User: The target is an acylphosphatase from Methanomicrobiales.

Target sequence: MRIRGTIIIRGVVQGVGFRPFVYAKAREFGITGTVKNLGSEVEIHAFGDRFEEFLEAVSRGTLLSHIDSVDVQDLRDNPPDTFTILESGSGSLSGFIPADIGTCDDCVADMFAPGGR

Starting minibinder: DRYLVEYLARARSERELERRARILHRRYGIPSEDILNRVANAIDREKDPRRKRRLIRVFDIVYAFFKREARNQ

A model of the two together, with the target as the first chain:
Amino acid sequence: MRIRGTIIIRGVVQGVGFRPFVYAKAREFGITGTVKNLGSEVEIHAFGDRFEEFLEAVSRGTLLSHIDSVDVQDLRDNPPDTFTILESGSGSLSGFIPADIGTCDDCVADMFAPGGR
Amino acid sequence: DRYLVEYLARARSERELERRARILHRRYGIPSEDILNRVANAIDREKDPRRKRRLIRVFDIVYAFFKREARNQ
């Protein structure tokens, strides 16, 4: 029935983080939109035919999360083509890119795509 | 951002990818969520379908790995 909405989630999240979890669920259900950390809450703009399934999945959370509340509001924006994790502010989660992190001897790899070209 | 994603994407096996993700998290202190967010953003920006599918696989493997690591803590 509902095919779009703004979902506001409050709670405590542990482990890999809540936004990557939401991103994975959006891919699973073909949802486009965004997810952003607003400090005390996570804001999701979600569009798609499987919105209600997505909402249920993210509302259930992960094994290591405690969800205190879930609110759904109307969303009037144009649907985007992708699902994007937005940064809540520059620098805090994006950190510096250490120049020496890439001091691996493996400059070329396509082991994840055996049929790669 | 670019170095981190390339470091992961150049791994030659699933085991090596997991090892590299652990290095980023444990040795360099990068939060697991931050690592995954950067890969997800790289997927969003990638225009080459082959590269995009590769990055999606990187995300899935690293996500599953960090979930297992978090469960064991």
């Amino acid at each position: 029935m509902r095919i779009r909405g703004t979902i506001i989630i409050r709670g405590v999240v542990q482990g890999v983080g809540f936004r990557p979890f939401v991103y994975a669920k959006a891919r699973e259900f073909g949802i486009t939109g965004t997810v952003k950390n607003l400090g005390s809450e996570v804001e999701i703009h979600a569009f798609g035919d499987r919105f209600e399934e997505f909402l249920e999945a993210v509302s259930r959370g992960t094994l290591l999360s405690h969800i205190d509340s879930v609110d759904v509001q109307d969303l009037r924006d144009n649907p985007p083509d992708t699902f994007t994790i937005l940064e809540s502010g520059s620098g805090s989660l994006s950190g510096f890119i250490p120049a020496d992190i890439g001091t691996c001897d493996d400059c070329v790899a396509d082991m994840f795509a055996p049929g790669g070209r | 951002d670019r170095y981190l994603v390339e470091y992961l994407a150049r791994a030659r096996s699933e085991r090596e990818l997991e090892r590299r993700a652990r290095i980023l998290h444990r040795r360099y202190g990068i939060p697991s969520e931050d690592i995954l967010n950067r890969v997800a953003n790289a997927i969003d920006r990638e225009k080459d379908p082959r590269r995009k599918r590769r990055l999606i696989r990187v995300f899935d493997i690293v996500y599953a790995f960090f979930k297992r690591e978090a469960r064991n803590q």

Every structure and outcome here is a computed prediction rather than a laboratory measurement.

The first step is E33M. Binder E33 forms a salt bridge with target R19, shares a backbone hydrogen bond with V16 and rests against G17 and P20. Would this change give me a better binder?

Reply: No, a far worse one is predicted, with no reliable pose. Methionine cannot pair with R19's positive charge, which probably removes an anchor. The starting design remains the template.

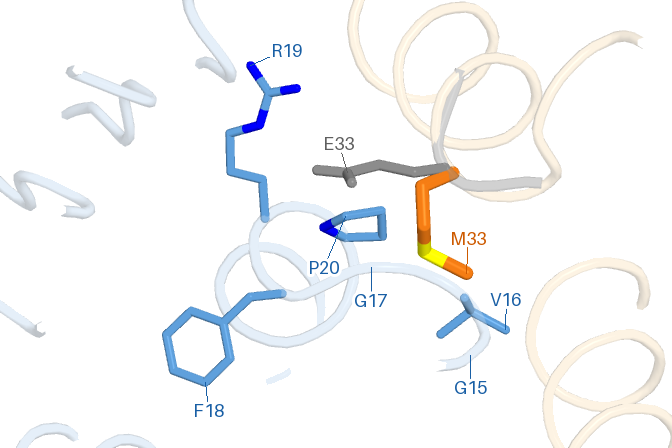
E33M laid onto the template's pose near target V16, G17, R19 and P20, with the old side chain gray, the new one orange and target residues blue. In every panel, a dashed line is a polar contact in that particular model; the discussion ignores those that don't recur across predictions.

User: Binder R38 hydrogen-bonds to the backbone of target S94. Does R38A disrupt association?

Reply: No, predicted association is about the same, so the template stands. Alanine only grazes target L93, but the pose shifts and binder L4 and I30 meet target I97, perhaps compensating.

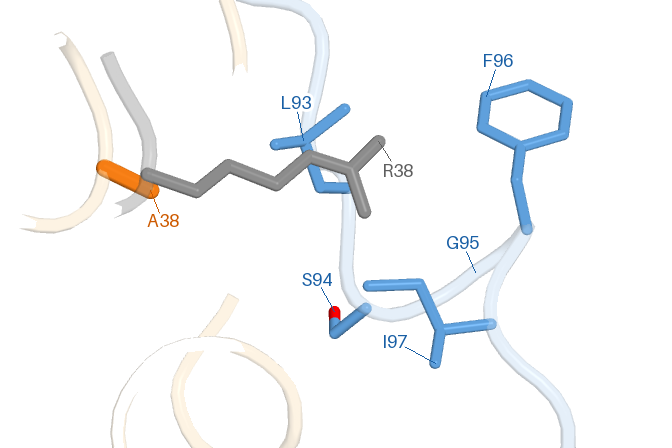
R38A beside target L93, S94 and I97.

User: Binder A11, in a loop, has no lasting target contact. What is the net effect of A11Q?

Reply: None is predicted, and A11 stays. Glutamine finds no steady partner either, although the shifted pose brings binder L4 against target I97.

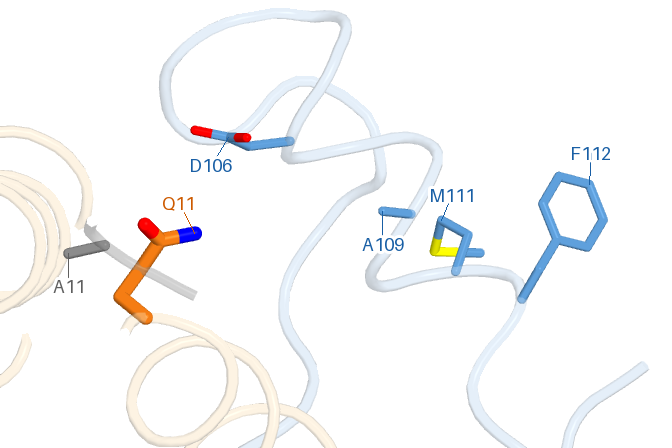
A11Q with target D106, A109, M111 and F112.

User: Binder D44, on helix 3, hydrogen-bonds to target T82 and T84. Does the binder attach better after D44T?

Reply: Yes, it is predicted to attach better, and D44T enters the template. Threonine packs against target T82 and hydrogen-bonds to the F83 backbone, while binder N41 gains a bond to the target's I85 backbone. A small, uncharged side chain with both a methyl and a hydroxyl may fit this strand better.

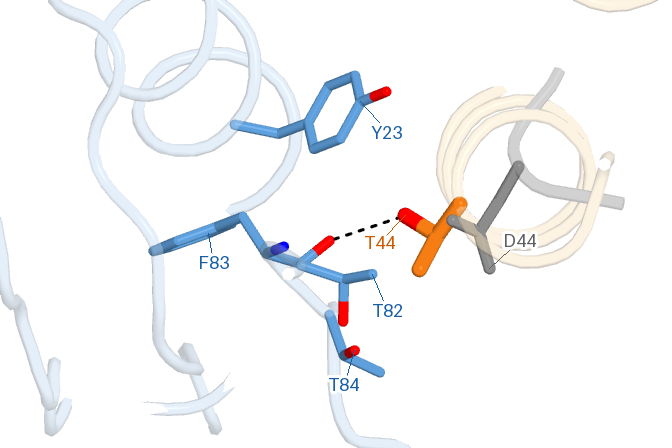
D44T beside target Y23, T82, F83 and T84.

User: Binder Y63 lies against target V16. Does Y63F gain or lose affinity?

Reply: Neither; predicted affinity is conserved, and tyrosine stays. Phenylalanine touches target V16, P20, F21 and A24, suggesting that the hydroxyl is dispensable on this hydrophobic patch.

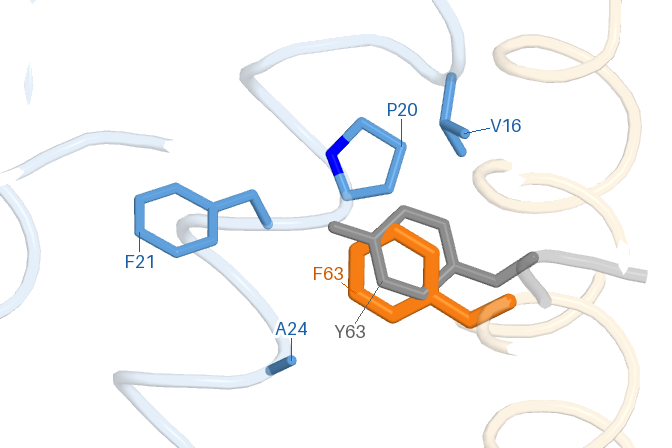
Y63F among target V16, P20, F21 and A24.

User: Binder I56, on helix 4, leans on target R27. Is the binder worse after I56E?

Reply: No, it is predicted to bind better, so I56E joins the template. Glutamate still rests against R27, and its negative charge plausibly suits the arginine, though no salt bridge appears. The shift also separates binder D34 from the like-charged target E87.

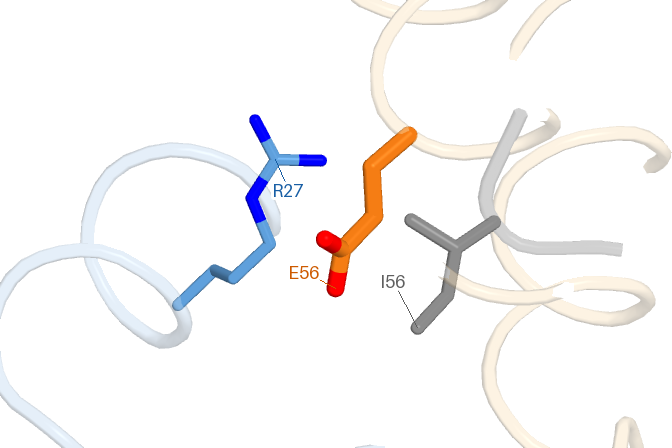
I56E next to target R27.

User: Binder K67 sits against target V16. Would K67E give me a better binder?

Reply: Yes, a better one is predicted, and K67E is carried forward. Glutamate hardly reaches V16, so its own contacts do not explain the gain. The shifted pose may help: binder L36 meets target V16 and binder Y63 regains target P20, although binder F66 leaves V16.

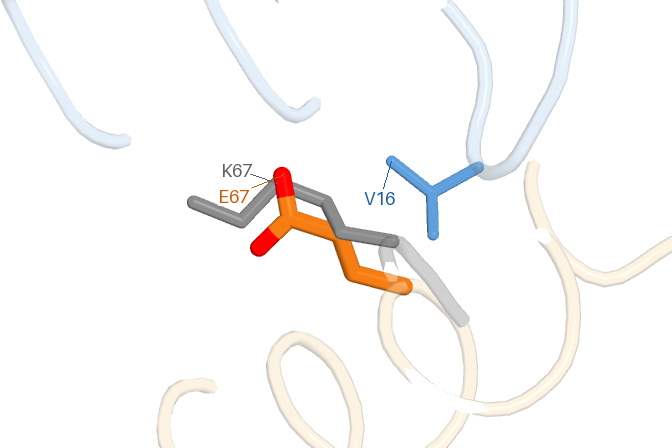
K67E near target V16.

User: Binder L24, on helix 2, only brushes target I101. Does L24F disrupt association?

Reply: Yes, severely in the prediction, so leucine stays. The ring packs against I101, and binder Y7, I23 and Y28 reach target V108, F112 and M111, respectively. However, binder L36 and Y63 lose target V16. The extra bulk may tilt the binder off a more valuable patch.

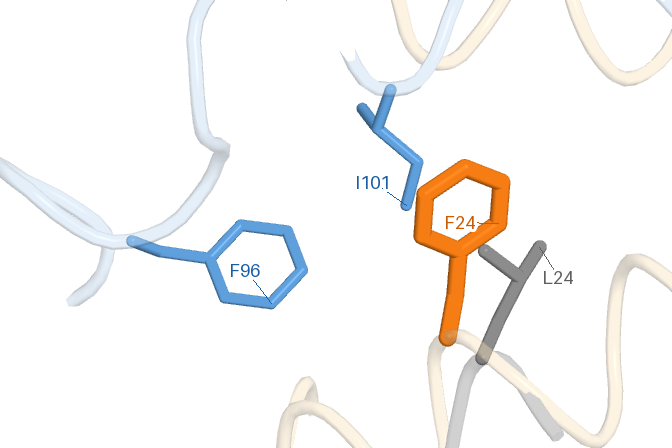
L24F beside target F96 and I101.

User: Binder N41 hydrogen-bonds to the backbone of target I85. What is the net effect of N41Q?

Reply: A net loss in predicted binding, leaving the template unchanged. Glutamine keeps the bond, but binder L36 loses target V16. Accommodating the longer side chain probably displaces helix 3.

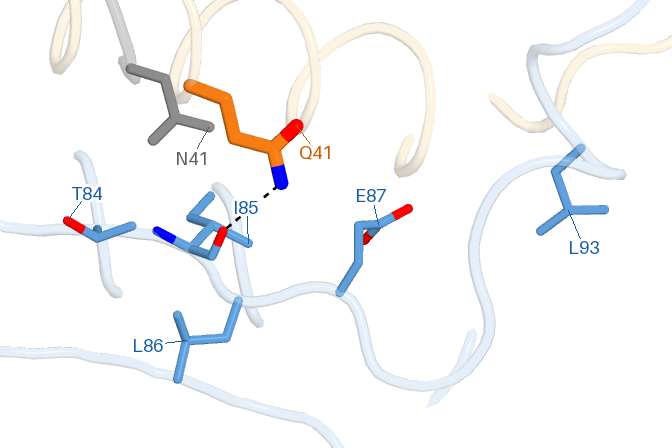
N41Q near target T84, I85, L86 and E87.

User: Binder R10, on helix 1, has no steady target partner. Does the binder attach better after R10F?

Reply: No, it is predicted to attach about as before, and arginine stays. Phenylalanine makes no lasting contact either, so this position seems to lie outside the interface.

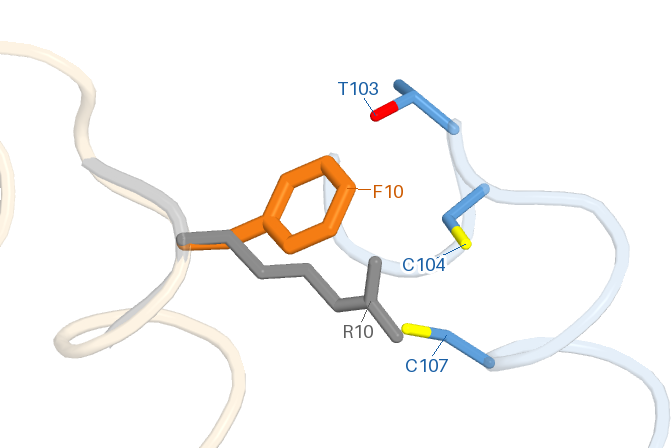
R10F near target T103, C104 and C107, with the old binder laid onto the new pose.

User: Binder A40 nestles against target Y23. Does A40F gain or lose affinity?

Reply: It loses a great deal of predicted affinity and is dropped. No dependable pose emerges. Where a methyl group already reaches Y23, there is probably no room for a ring.

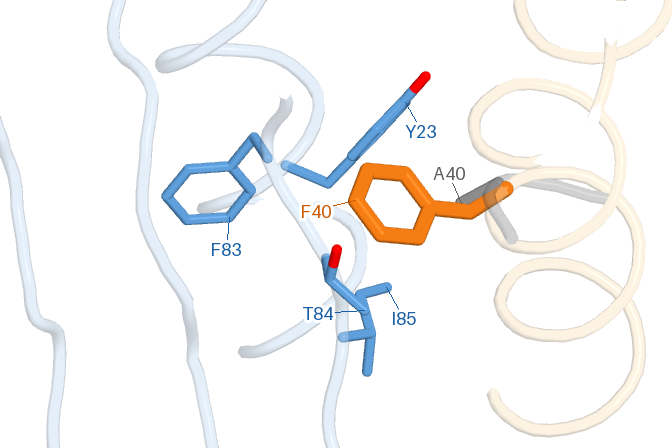
A40F laid onto the template's pose by target Y23, F83, T84 and I85.

User: Back at binder N41, with its bond to the target's I85 backbone, is the binder worse after N41Y?

Reply: Yes, it is predicted to bind far worse, so asparagine stays. Tyrosine loses the bond and only skims I85. Binder E33 loses its hydrogen bond to the target's R19 backbone, while binder L36 and T44 leave target V16 and T82. Together with N41Q, this suggests that the site needs a short polar side chain.

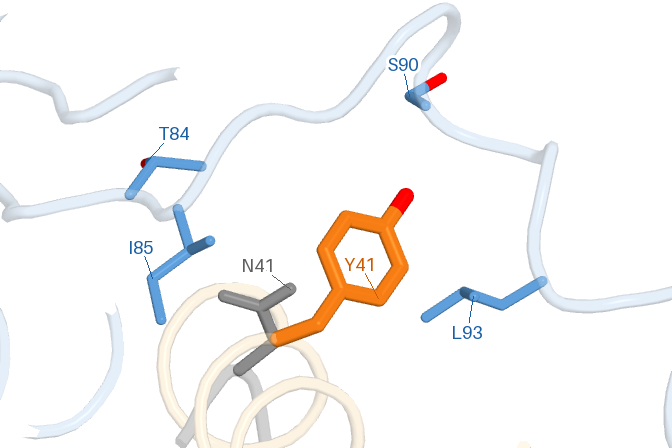
N41Y near target T84, I85, S90 and L93.

User: Binder D34 holds no steady contact with the target. Would D34L give me a better binder?

Reply: No, an equivalent one is predicted, and it is not adopted. Leucine settles against target L93 and F96, and binder I30 also meets F96. These hydrophobic contacts apparently add little.

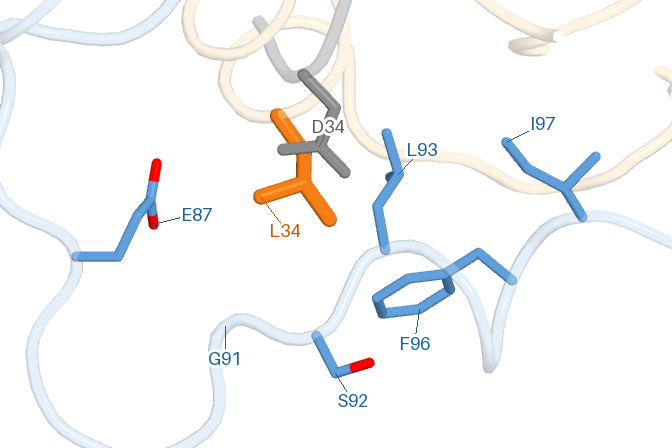
D34L beside target E87, L93, F96 and I97.

User: Binder L36 covers target V16 and P20. Does L36K disrupt association?

Reply: Yes, predicted association is badly disrupted, and leucine stays. Lysine keeps P20, but both it and binder Y63 lose V16, and binder E33 loses its bond to the target's R19 backbone. A charged group is probably costly on this nonpolar surface.

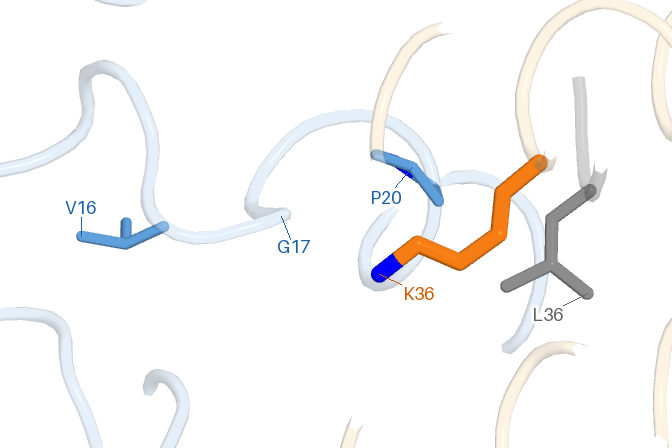
L36K by target V16, G17 and P20.

User: Binder N37 rests on target I85. What is the net effect of N37W?

Reply: A large net loss is predicted, so the template stands. Tryptophan touches target I85 and E87 and hydrogen-bonds to the I85 backbone, yet binder E33 loses its bond to the target's R19 backbone. The bulky ring may push that anchor out of position.

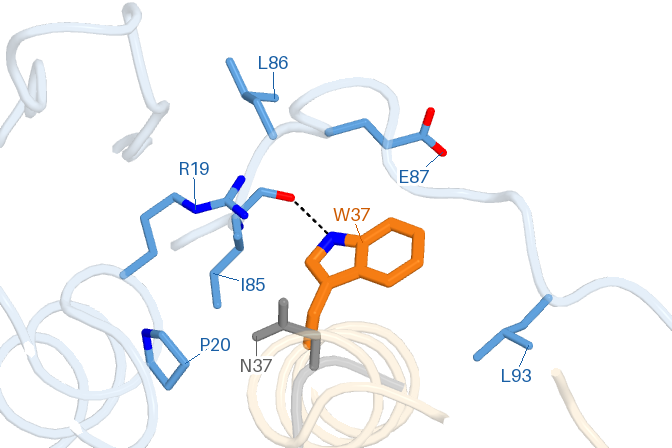
N37W among target R19, P20, I85 and E87.

User: Binder Y7, on helix 1, makes no persistent target contact. Does the binder attach better after Y7R?

Reply: No, predicted attachment is about as before, and tyrosine stays. Arginine lies against target D105 and hydrogen-bonds to its backbone, but this peripheral contact may be too exposed to matter.

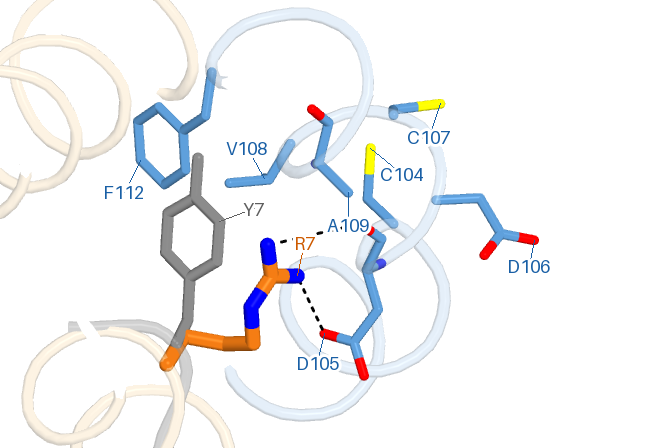
Y7R near target D105, D106 and V108.

User: Which design is best overall?

Reply: The template carrying D44T+I56E+K67E. It is predicted to bind far better than the starting design, with a confidently modelled interface.

Final sequence: DRYLVEYLARARSERELERRARILHRRYGIPSEDILNRVANAITREKDPRRKRRLERVFDIVYAFFEREARNQ

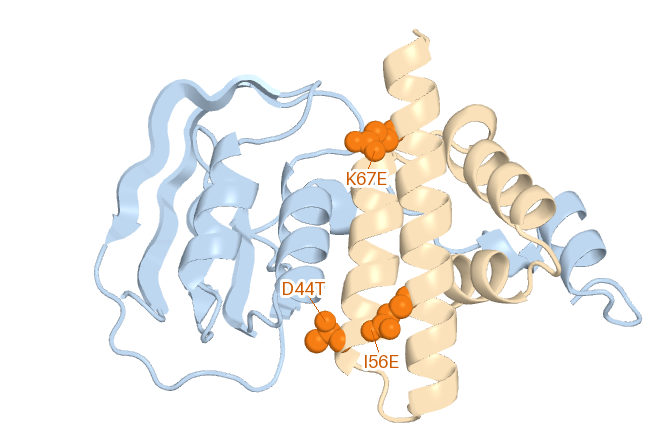
The whole final complex, with the target pale blue, the binder pale orange and the changed side chains as orange spheres.

User: What does this target want from a binder?

Reply: The predictions favor an interface carried by binder helices 3 and 4. On the charged side, they favor E33 paired with target R19, and acidic E56 and D60 beside target R27. Glutamate is also preferred to lysine at binder position 67, for unclear reasons.

The target's V16, P20, F21 and Y23 call for hydrophobic cover, supplied by binder L36, I43, F59 and either tyrosine or phenylalanine at 63. Along target Y23 and the stretch from T82 to I85, compact binder residues fare best: N37, A40, N41 and T44, the last two hydrogen-bonding to the target's backbone.

The predictions argue against removing the charge at binder position 33, putting lysine at 36, lengthening 41, or placing large rings at 24, 37, 40 or 41. Extra contacts near target F96 or D105 bring no predicted gain, and added bulk fares badly when the pose loses its hold on target V16 or R19.